# Reading an antibody interface on cingulin

We start with an antibody Fv whose heavy and light loops sit against a helical surface of cingulin from Streptococcus sanguinis.

The target: MLDRKERQKLDDAHDLRLKQFFRAEVILDSRMEEFEQHSHGLMEKVMEAFRAVPDASASPYLYKLEENLHDYRKEYNGMIDDILEQRYHENRSYYQKLDEK

The starting design: VH: QVHLVQSGSELKKPGASVKVSCKASGYPISHHLIKWVRQAPGQGLEWMGWIFPRFDALAYAQGFTGRFVFSLDTSVDTAFLEISSLKTEDTGIYYCATDDGDPLEPGRSLFDGMDVWGRGTLVTVSS VL: QSVLTQPPSASGTPGQSVNISCSGSSSNIGYYDVYWYQQLPGTAPKLLIYRNNDRPSGVPDRFSGSKSDTSASLAISGLRSEDEADYYCATSGSGRTTILFGGGTKLTVL

Computed backbone of the complex, before any changes:
Amino acid sequence: MLDRKERQKLDDAHDLRLKQFFRAEVILDSRMEEFEQHSHGLMEKVMEAFRAVPDASASPYLYKLEENLHDYRKEYNGMIDDILEQRYHENRSYYQKLDEK
Amino acid sequence: QVHLVQSGSELKKPGASVKVSCKASGYPISHHLIKWVRQAPGQGLEWMGWIFPRFDALAYAQGFTGRFVFSLDTSVDTAFLEISSLKTEDTGIYYCATDDGDPLEPGRSLFDGMDVWGRGTLVTVSS
Amino acid sequence: QSVLTQPPSASGTPGQSVNISCSGSSSNIGYYDVYWYQQLPGTAPKLLIYRNNDRPSGVPDRFSGSKSDTSASLAISGLRSEDEADYYCATSGSGRTTILFGGGTKLTVL
């Protein structure tokens, strides 16, 4: 009975931490999607504005927007990798506690 | 080894509803992120979204946020796809899929791939 | 039209090799692993290649994948008549929880 209650506490804590990691991943994913949509919207506006000025090139501004999107995606992927690493350590800790006698 | 068993073909009229089932065996469905994929006749694969009962989470791909509902009944290890107000454009094969490993294994993305597929449920919507 | 571009068809004769391309962008294939699915006629898709070039158990080594920059390729050597199928590439979209499929390539073995 006591071992069952101790096991349940351990499982509940583990599940809560895994849930927190998963929800963080989903939130970051949503933000990446929003930023990409915003960036593409800005690129369209820049292209539209430069149609009215045929002697000027939109390319430097489009390049900068693409560079910003690339940098944002790099940060996003770094954060996801950190979450997956933390999940790995949580799983190892949990299974080690299950194997301890 | 997890296996996904899908319900049989459905023939429906426009305006009706359909509920496709996807029963897991071998492991509790509550531990699996269940993915849904559509294939219209003669067309390619189309991502519909996912449901993860363990954490009470789901998401729908753009274009599937209205008439399409993912649900589950963990007491019978079954995920469901319900489509309301059926249109002829809804005709197609609906697959459920998942990954055979623990999706929370170290280094594993929840979306690394779909190595277990149901056989698909053909839904035909015609007047 | 698909974000991941595949040729609509490919063909070869038994014993030959064939490559099926999948073209994406720096936003998808450039950042994320590529997966390949085989769909035999009248059947569900089957995972053929994961993480660019890894084979699930039961997939023969005559199937191989590669990835370079924003493109991926499925190579099939020693073609057999049973390889006649549709082949789909897949990768992550804007974020890792969204999957993109290529439009598919119908392989004919003549």

Numbering runs sequentially along each chain, without an antibody numbering scheme. All structures and outcomes here are computed predictions, not measurements.

Heavy Leu33, Trp50, Phe52, Phe55, Ala57 and Leu110 gather around target Phe22, while the heavy third loop reaches target Arg87, Tyr88 and Asn91. The light chain meets a more polar stretch, including target Asp29, Glu33 and Arg73. We compare each variant with the working design, the best so far.

## Variant 1

We change heavy Phe52 to Ser and light Gly95 to Asp. The phenylalanine rests against target Phe22; the glycine grazes target Asp29, Glu33 and Tyr76. The pair is predicted to destabilize the complex severely.

No reliable pose emerges. Losing a ring or placing an acid beside two others could each be responsible.

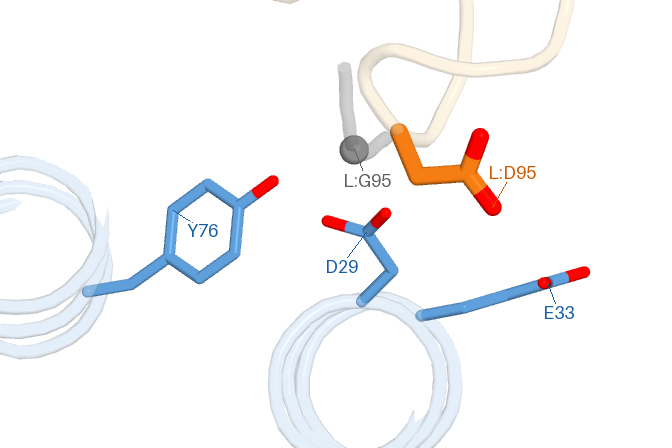
Light Gly95 to Asp near target Asp29, Glu33 and Tyr76, with the old side chain gray, the new orange and the target blue. In every panel, a dashed line is a polar contact in that particular model; the discussion ignores those that don't recur across predictions.

## Variant 2

Next come light Tyr32 to Trp and light Thr98 to His. The tyrosine lies against target Asn77, and the threonine hydrogen-bonds to target Glu33. Predicted binding stays about where it was.

Tryptophan settles on target Tyr76, histidine keeps the Glu33 bond, and light Arg96 leaves target Ile80. Comparable contacts seem to replace the old ones.

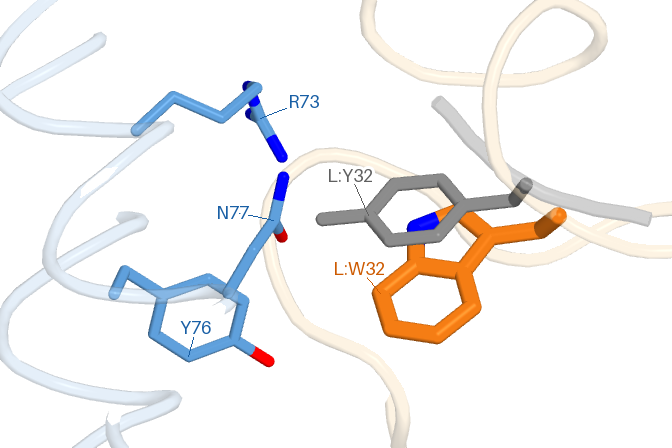
Light Tyr32 to Trp, with target Arg73, Tyr76 and Asn77.

## Variant 3

Here we take heavy Leu110 to Gly and light Tyr31 to Leu. Leu110 touches target Phe22; Tyr31 hydrogen-bonds to target His70 and leans on Arg73. Modelled affinity shows no real change.

Glycine makes no lasting contact, and the new leucine keeps only Arg73. Apparently neither lost contact is essential.

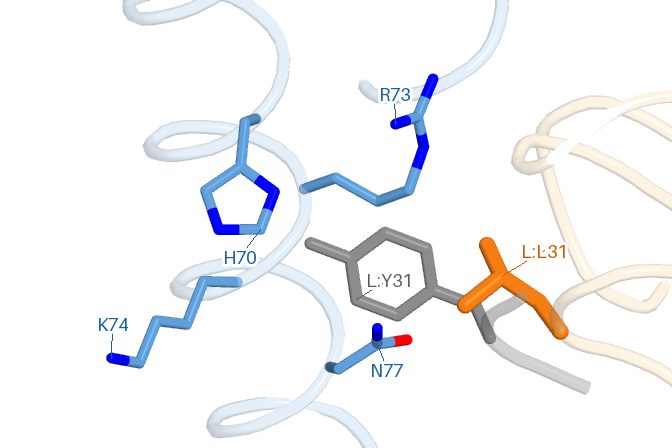
Light Tyr31 to Leu, with target His70, Arg73, Lys74 and Asn77.

## Variant 4

Now heavy Trp50 to Met and heavy Phe52 to Ala. Both rings contact target Phe22, and the tryptophan also reaches Val26. The modelled complex is greatly destabilized.

Again there is no dependable pose. Both variants lacking Phe52 behave this way, suggesting its ring matters, though it never changes alone.

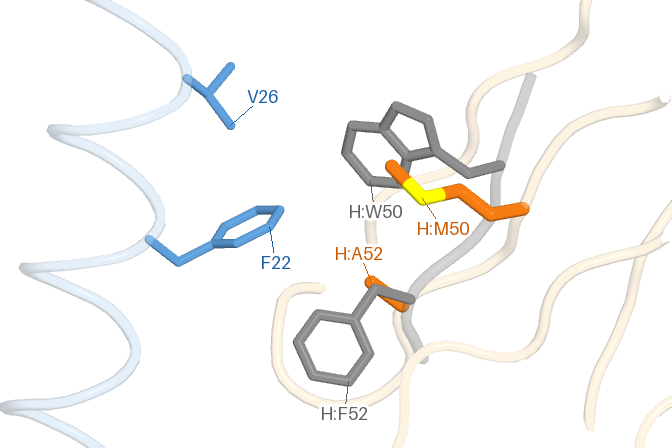
Heavy Trp50 to Met and Phe52 to Ala, with target Phe22 and Val26.

## Variant 5

We try heavy Phe55 to Leu with heavy Arg108 to Thr. Phe55 covers target Leu18, Lys19 and Phe22, with a backbone hydrogen bond to Arg23; Arg108 makes one to target Arg87. Predicted binding drops sharply.

Leucine retains just Leu18 and Phe22, and threonine hardly reaches Arg87. Thinning two contact sites together probably explains the drop.

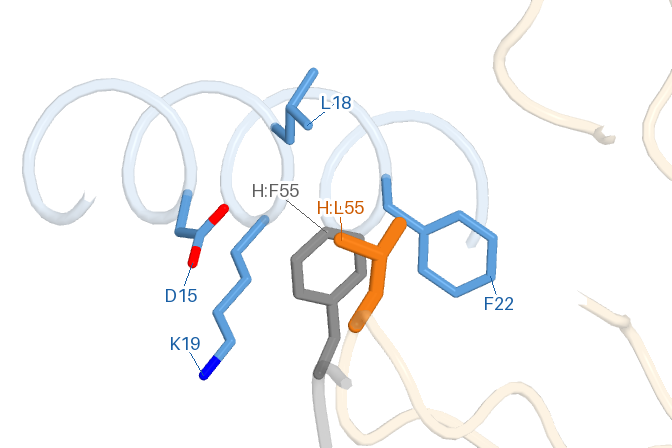
Heavy Phe55 to Leu, with target Asp15, Leu18, Lys19 and Phe22.

## Variant 6

Heavy Phe55 to Leu returns, at that same patch, with light Ser27 to Tyr. The serine only brushes target Glu36 and Arg73. We see a loss in computed affinity.

Tyrosine gains a hydrogen bond to target Glu66, but leucine holds only Lys19 and Phe22, and heavy Arg108 loses its Arg87 bond. Leucine seems too small to cover what phenylalanine does.

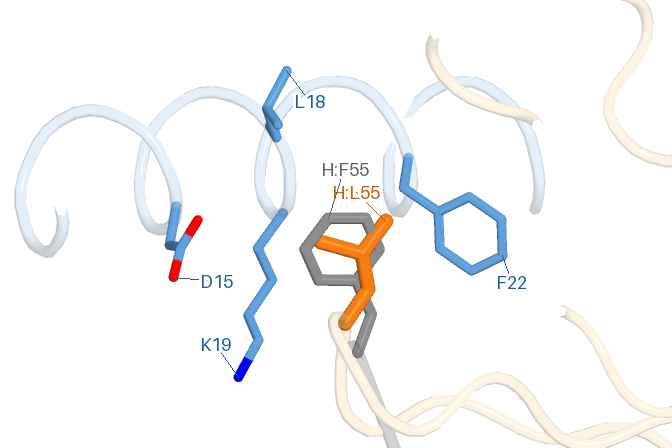
Heavy Phe55 to Leu beside target Asp15, Leu18, Lys19 and Phe22.

## Variant 7

Consider heavy Asp102 to Trp and light Arg96 to Asp. Asp102 has no lasting contact. Arg96 salt-bridges to target Asp81, lies along Ile80, and makes backbone hydrogen bonds to Asp29 and Tyr76. Together the edits destabilize the predicted complex.

Tryptophan finds target Leu18 and Arg87. The new aspartate keeps the backbone bonds but loses the salt bridge and sits near target Glu25 and Asp29, where repulsion likely outweighs the added packing.

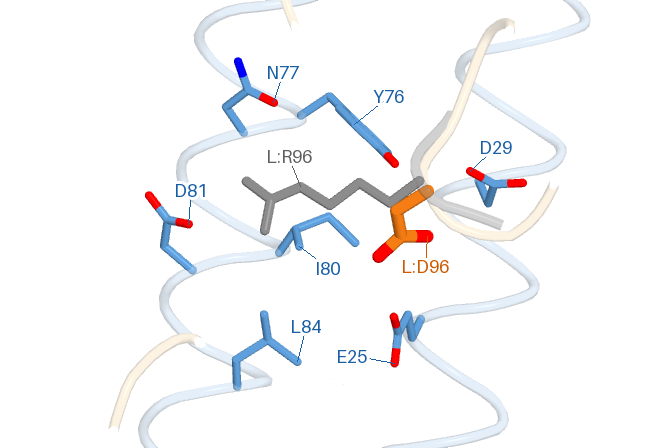
Light Arg96 to Asp, with target Glu25, Asp29, Tyr76, Ile80 and Asp81.

## Variant 8

We pair light Ser27 to Ala with light Gly95 to Asp. Serine skims target Glu36 and Arg73; glycine skims target Asp29, Glu33 and Tyr76. Expected binding falls steeply.

The pose is unreliable, as in the other Asp95 variant, even with heavy Phe52 intact. This acidic neighborhood probably rejects another acid, or the loop needs glycine's flexibility.

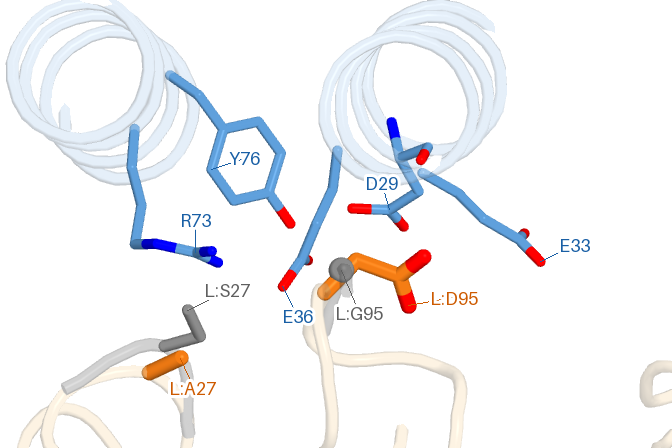
Light Gly95 to Asp and Ser27 to Ala, with target Asp29, Glu33, Glu36, Arg73 and Tyr76.

## Variant 9

Now light Gly30 to Glu and light Thr98 to Arg. Glycine has no steady contact, while threonine hydrogen-bonds to target Glu33. The result is a gain in predicted affinity, and both edits enter the working design.

Glutamate stays off the target and arginine only grazes Glu33, though its charge may suit that acidic surface. Farther away, heavy Pro103 gains contacts with target Asn91 and Tyr95. We cannot credit either edit alone.

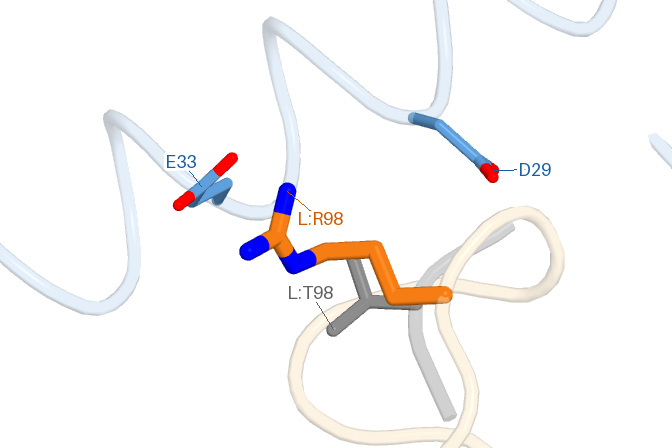
Light Thr98 to Arg, with target Asp29 and Glu33.

## Variant 10

We change heavy Leu110 to Tyr and light Ser94 to Ala. Leucine now touches target Phe22 and Arg87; serine hydrogen-bonds to target Glu36. The pair stabilizes the modelled complex, so we carry both forward.

Tyrosine keeps the same partners, and alanine nestles against target Glu33 and Glu36. Closer packing may help, although glycine's earlier showing argues against position 110 being a required anchor.

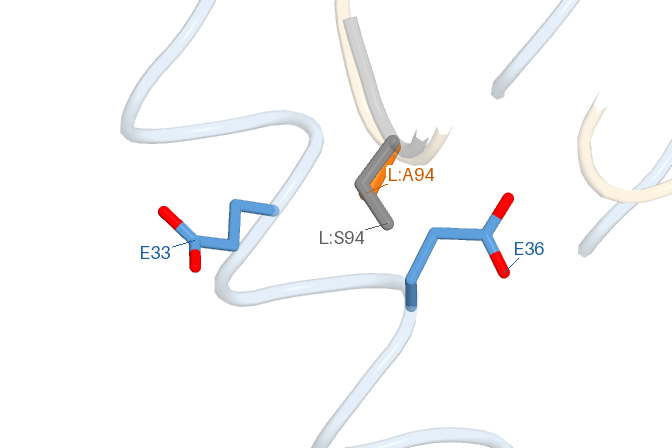
Light Ser94 to Ala, with target Glu33 and Glu36.

## Variant 11

Next are heavy Trp50 to Tyr and heavy Arg54 to Thr. Tryptophan contacts target Phe22, and arginine salt-bridges to target Asp15. Predicted binding goes down.

Tyrosine still meets Phe22, but threonine scarcely reaches Asp15. The missing charge pair or the smaller ring could be the cost, despite a new salt bridge from heavy Asp56 to target Lys19.

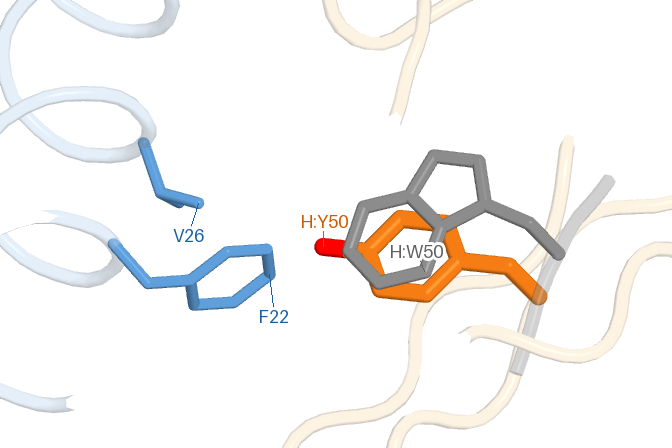
Heavy Trp50 to Tyr, with target Phe22 and Val26.

## Variant 12

Take heavy Ala57 to Gly and heavy Pro103 to Phe. Alanine just brushes target Phe22; proline rests on target Asn91 and Tyr95, with a backbone hydrogen bond to Asn91. Computed affinity is essentially unchanged.

Glycine still brushes Phe22, and phenylalanine keeps only Tyr95. New salt bridges from heavy Asp56 to target Lys19 and Arg23 may compensate.

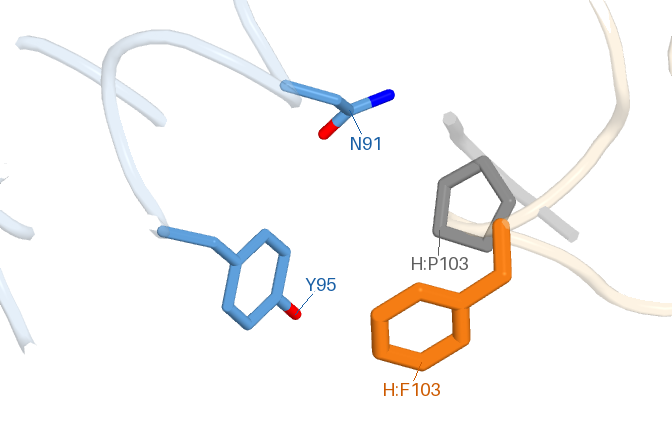
Heavy Pro103 to Phe, with target Asn91 and Tyr95.

## Variant 13

Here we make heavy Tyr110 to Arg and light Ser27 to Leu. Tyrosine contacts target Phe22 and Arg87, and serine now hydrogen-bonds to target Arg73. The predicted complex is about as stable as before.

The pose shifts. Arginine salt-bridges to target Glu25 and Asp29, leucine meets target Glu36 and His40, and heavy Pro103 leaves Asn91. This looks like an even trade.

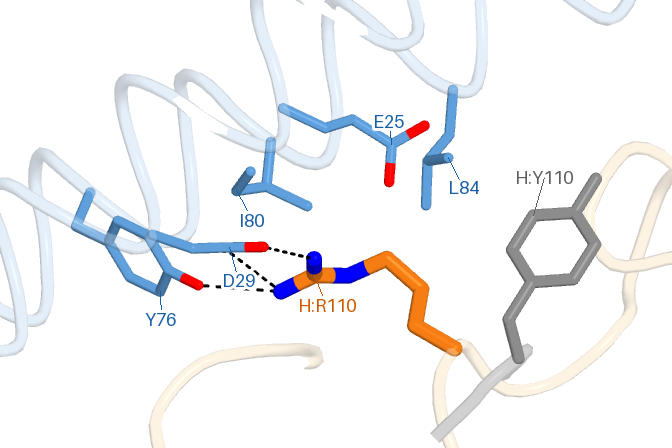
Heavy Tyr110 to Arg, with the old binder laid onto the new pose, near target Glu25, Asp29, Tyr76, Ile80 and Leu84.

## Variant 14

We try heavy Asp56 to Gly and light Ser27 to Met. Aspartate grazes target Arg23, while serine has its bond to target Arg73. Modelled binding weakens.

Glycine makes no steady contact, methionine moves to target His40, and light Arg96 loses its salt bridge with target Asp81. Since the Leu27 variant held level, that lost bridge or the removal of Asp56 seems likelier to matter than serine's bond.

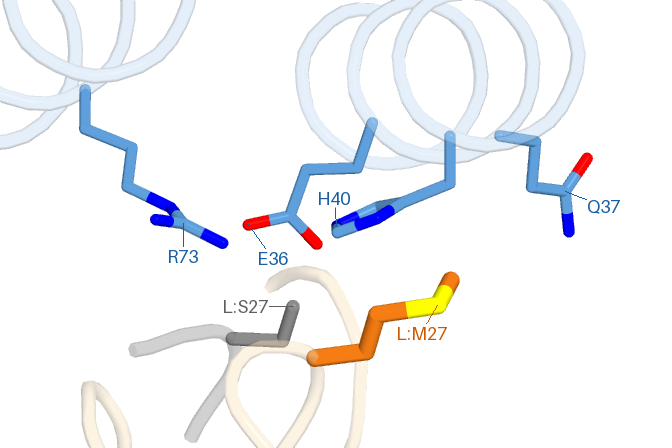
Light Ser27 to Met, with target Glu36, Gln37, His40 and Arg73.

## Variant 15

Now heavy Ser109 to Trp and heavy Phe111 to Leu. Serine sits against target Leu84, and phenylalanine against target Phe22 and Glu25. Predicted affinity suffers a large loss.

Tryptophan reaches target Leu18, Phe22 and Arg87, but leucine loses contact and heavy Pro103 leaves Asn91 and Tyr95. Moving the bulk probably unseats this loop.

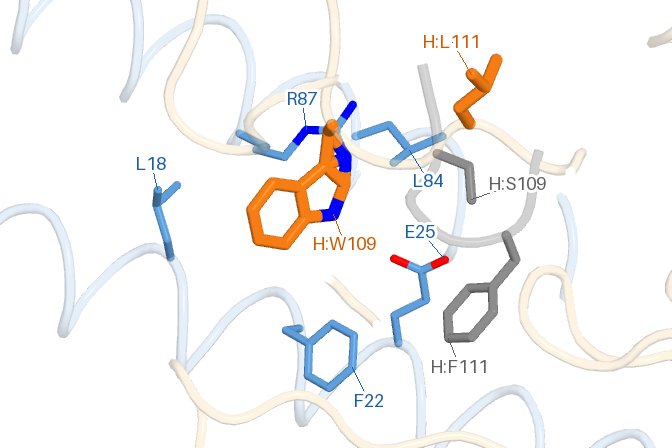
Heavy Ser109 to Trp and Phe111 to Leu, with the old binder laid onto the new pose, near target Leu18, Phe22, Glu25, Leu84 and Arg87.

## Variant 16

We make light Arg96 to His and light Arg98 to Lys. Arg96 contacts target Asp29, Tyr76, Asn77, Ile80 and Asp81; Arg98 now salt-bridges to target Asp29 and Glu33. The computed stability of the complex hardly moves.

Lysine keeps both bridges. Histidine gives up Asp81 but hydrogen-bonds to target Glu25, Asp29 and Tyr76, suggesting that a donor without negative charge can serve here.

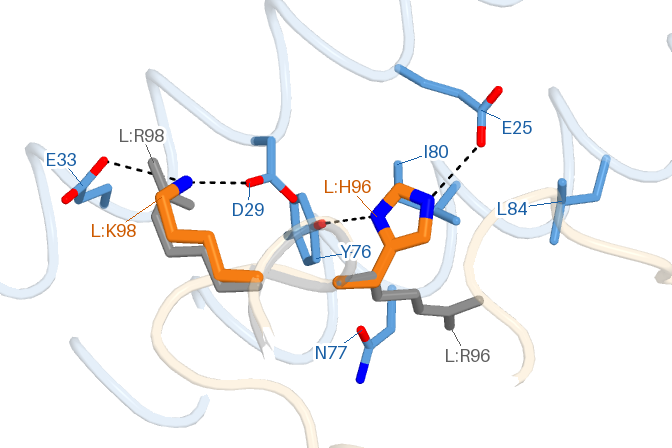
Light Arg96 to His and Arg98 to Lys, with target Glu25, Asp29, Glu33, Tyr76 and Ile80.

## Variant 17

Consider heavy Pro53 to Gln and light Gly93 to Thr. Neither original residue has a steady target contact. Predicted binding goes up, and both edits join the working design.

The replacements make no steady contact either, so contacts don't explain this. A change in loop shape is one possibility.

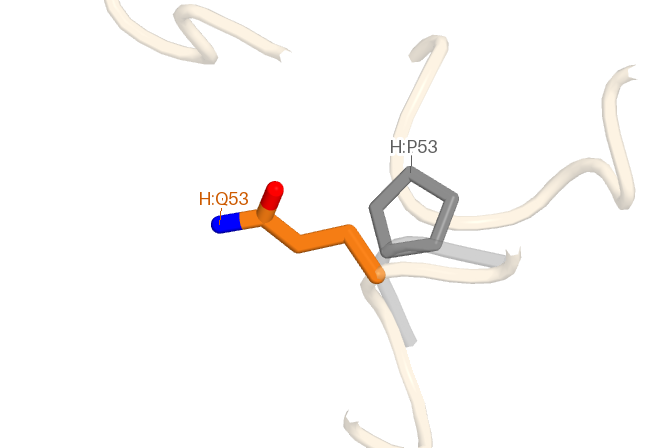
Heavy Pro53 to Gln, with no target residue close enough to draw.

## Variant 18

We change heavy Leu33 to Arg and light Tyr31 to Val. Leucine touches target Phe22; tyrosine engages target His70, Arg73 and Asn77. Modelled affinity shows a large loss.

Arginine hardly meets Phe22, heavy Tyr110 loses it, and valine keeps only Arg73. Because leucine was tolerated at light 31, a charge in the Phe22 cluster is the stronger suspect.

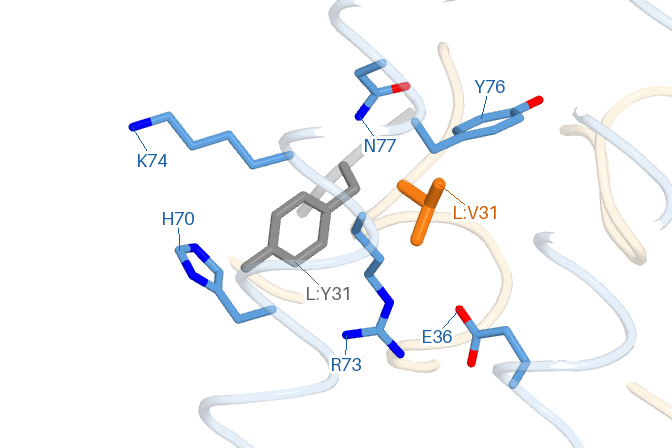
Light Tyr31 to Val, with target His70, Arg73, Tyr76 and Asn77.

## What this target wants

The best design is variant 17, predicted to bind far better than the start, with a confidently modelled interface. It carries heavy Pro53 to Gln and Leu110 to Tyr, plus light Gly30 to Glu, Gly93 to Thr, Ser94 to Ala and Thr98 to Arg.

Its sequence: VH: QVHLVQSGSELKKPGASVKVSCKASGYPISHHLIKWVRQAPGQGLEWMGWIFQRFDALAYAQGFTGRFVFSLDTSVDTAFLEISSLKTEDTGIYYCATDDGDPLEPGRSYFDGMDVWGRGTLVTVSS VL: QSVLTQPPSASGTPGQSVNISCSGSSSNIEYYDVYWYQQLPGTAPKLLIYRNNDRPSGVPDRFSGSKSDTSASLAISGLRSEDEADYYCATSTAGRTRILFGGGTKLTVL

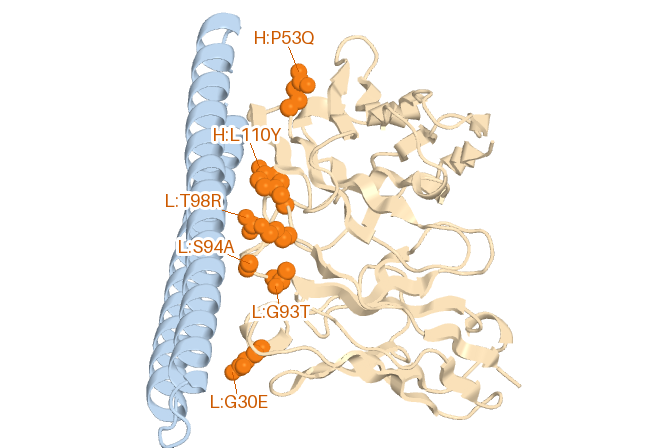
The final complex, with the target pale blue, the binder pale orange and side chains that differ from the start as orange spheres.

The predictions favor surrounding target Phe22 with hydrophobic side chains: leucine at heavy 33 and aromatic rings at heavy 50, 52, 55 and 111. Beside these, heavy Arg54 and Asp56 complement target Asp15 and Lys19, and the heavy third loop lies along target Leu84 to Tyr95, with a small residue at 109.

Toward target Asp29, Glu33 and Asp81, they favor positive charge or hydrogen-bond donors at light 96 and 98, next to a small Ala94 and Gly95. Heavy 110 and light 31 and 32 appear more forgiving.

Because every edit came paired, these single-position preferences remain inferences. The changes to avoid, on these predictions, are acids at light 95 or 96, a charge at heavy 33, and shrinking the aromatic side chains at heavy 50, 52, 55 and 111.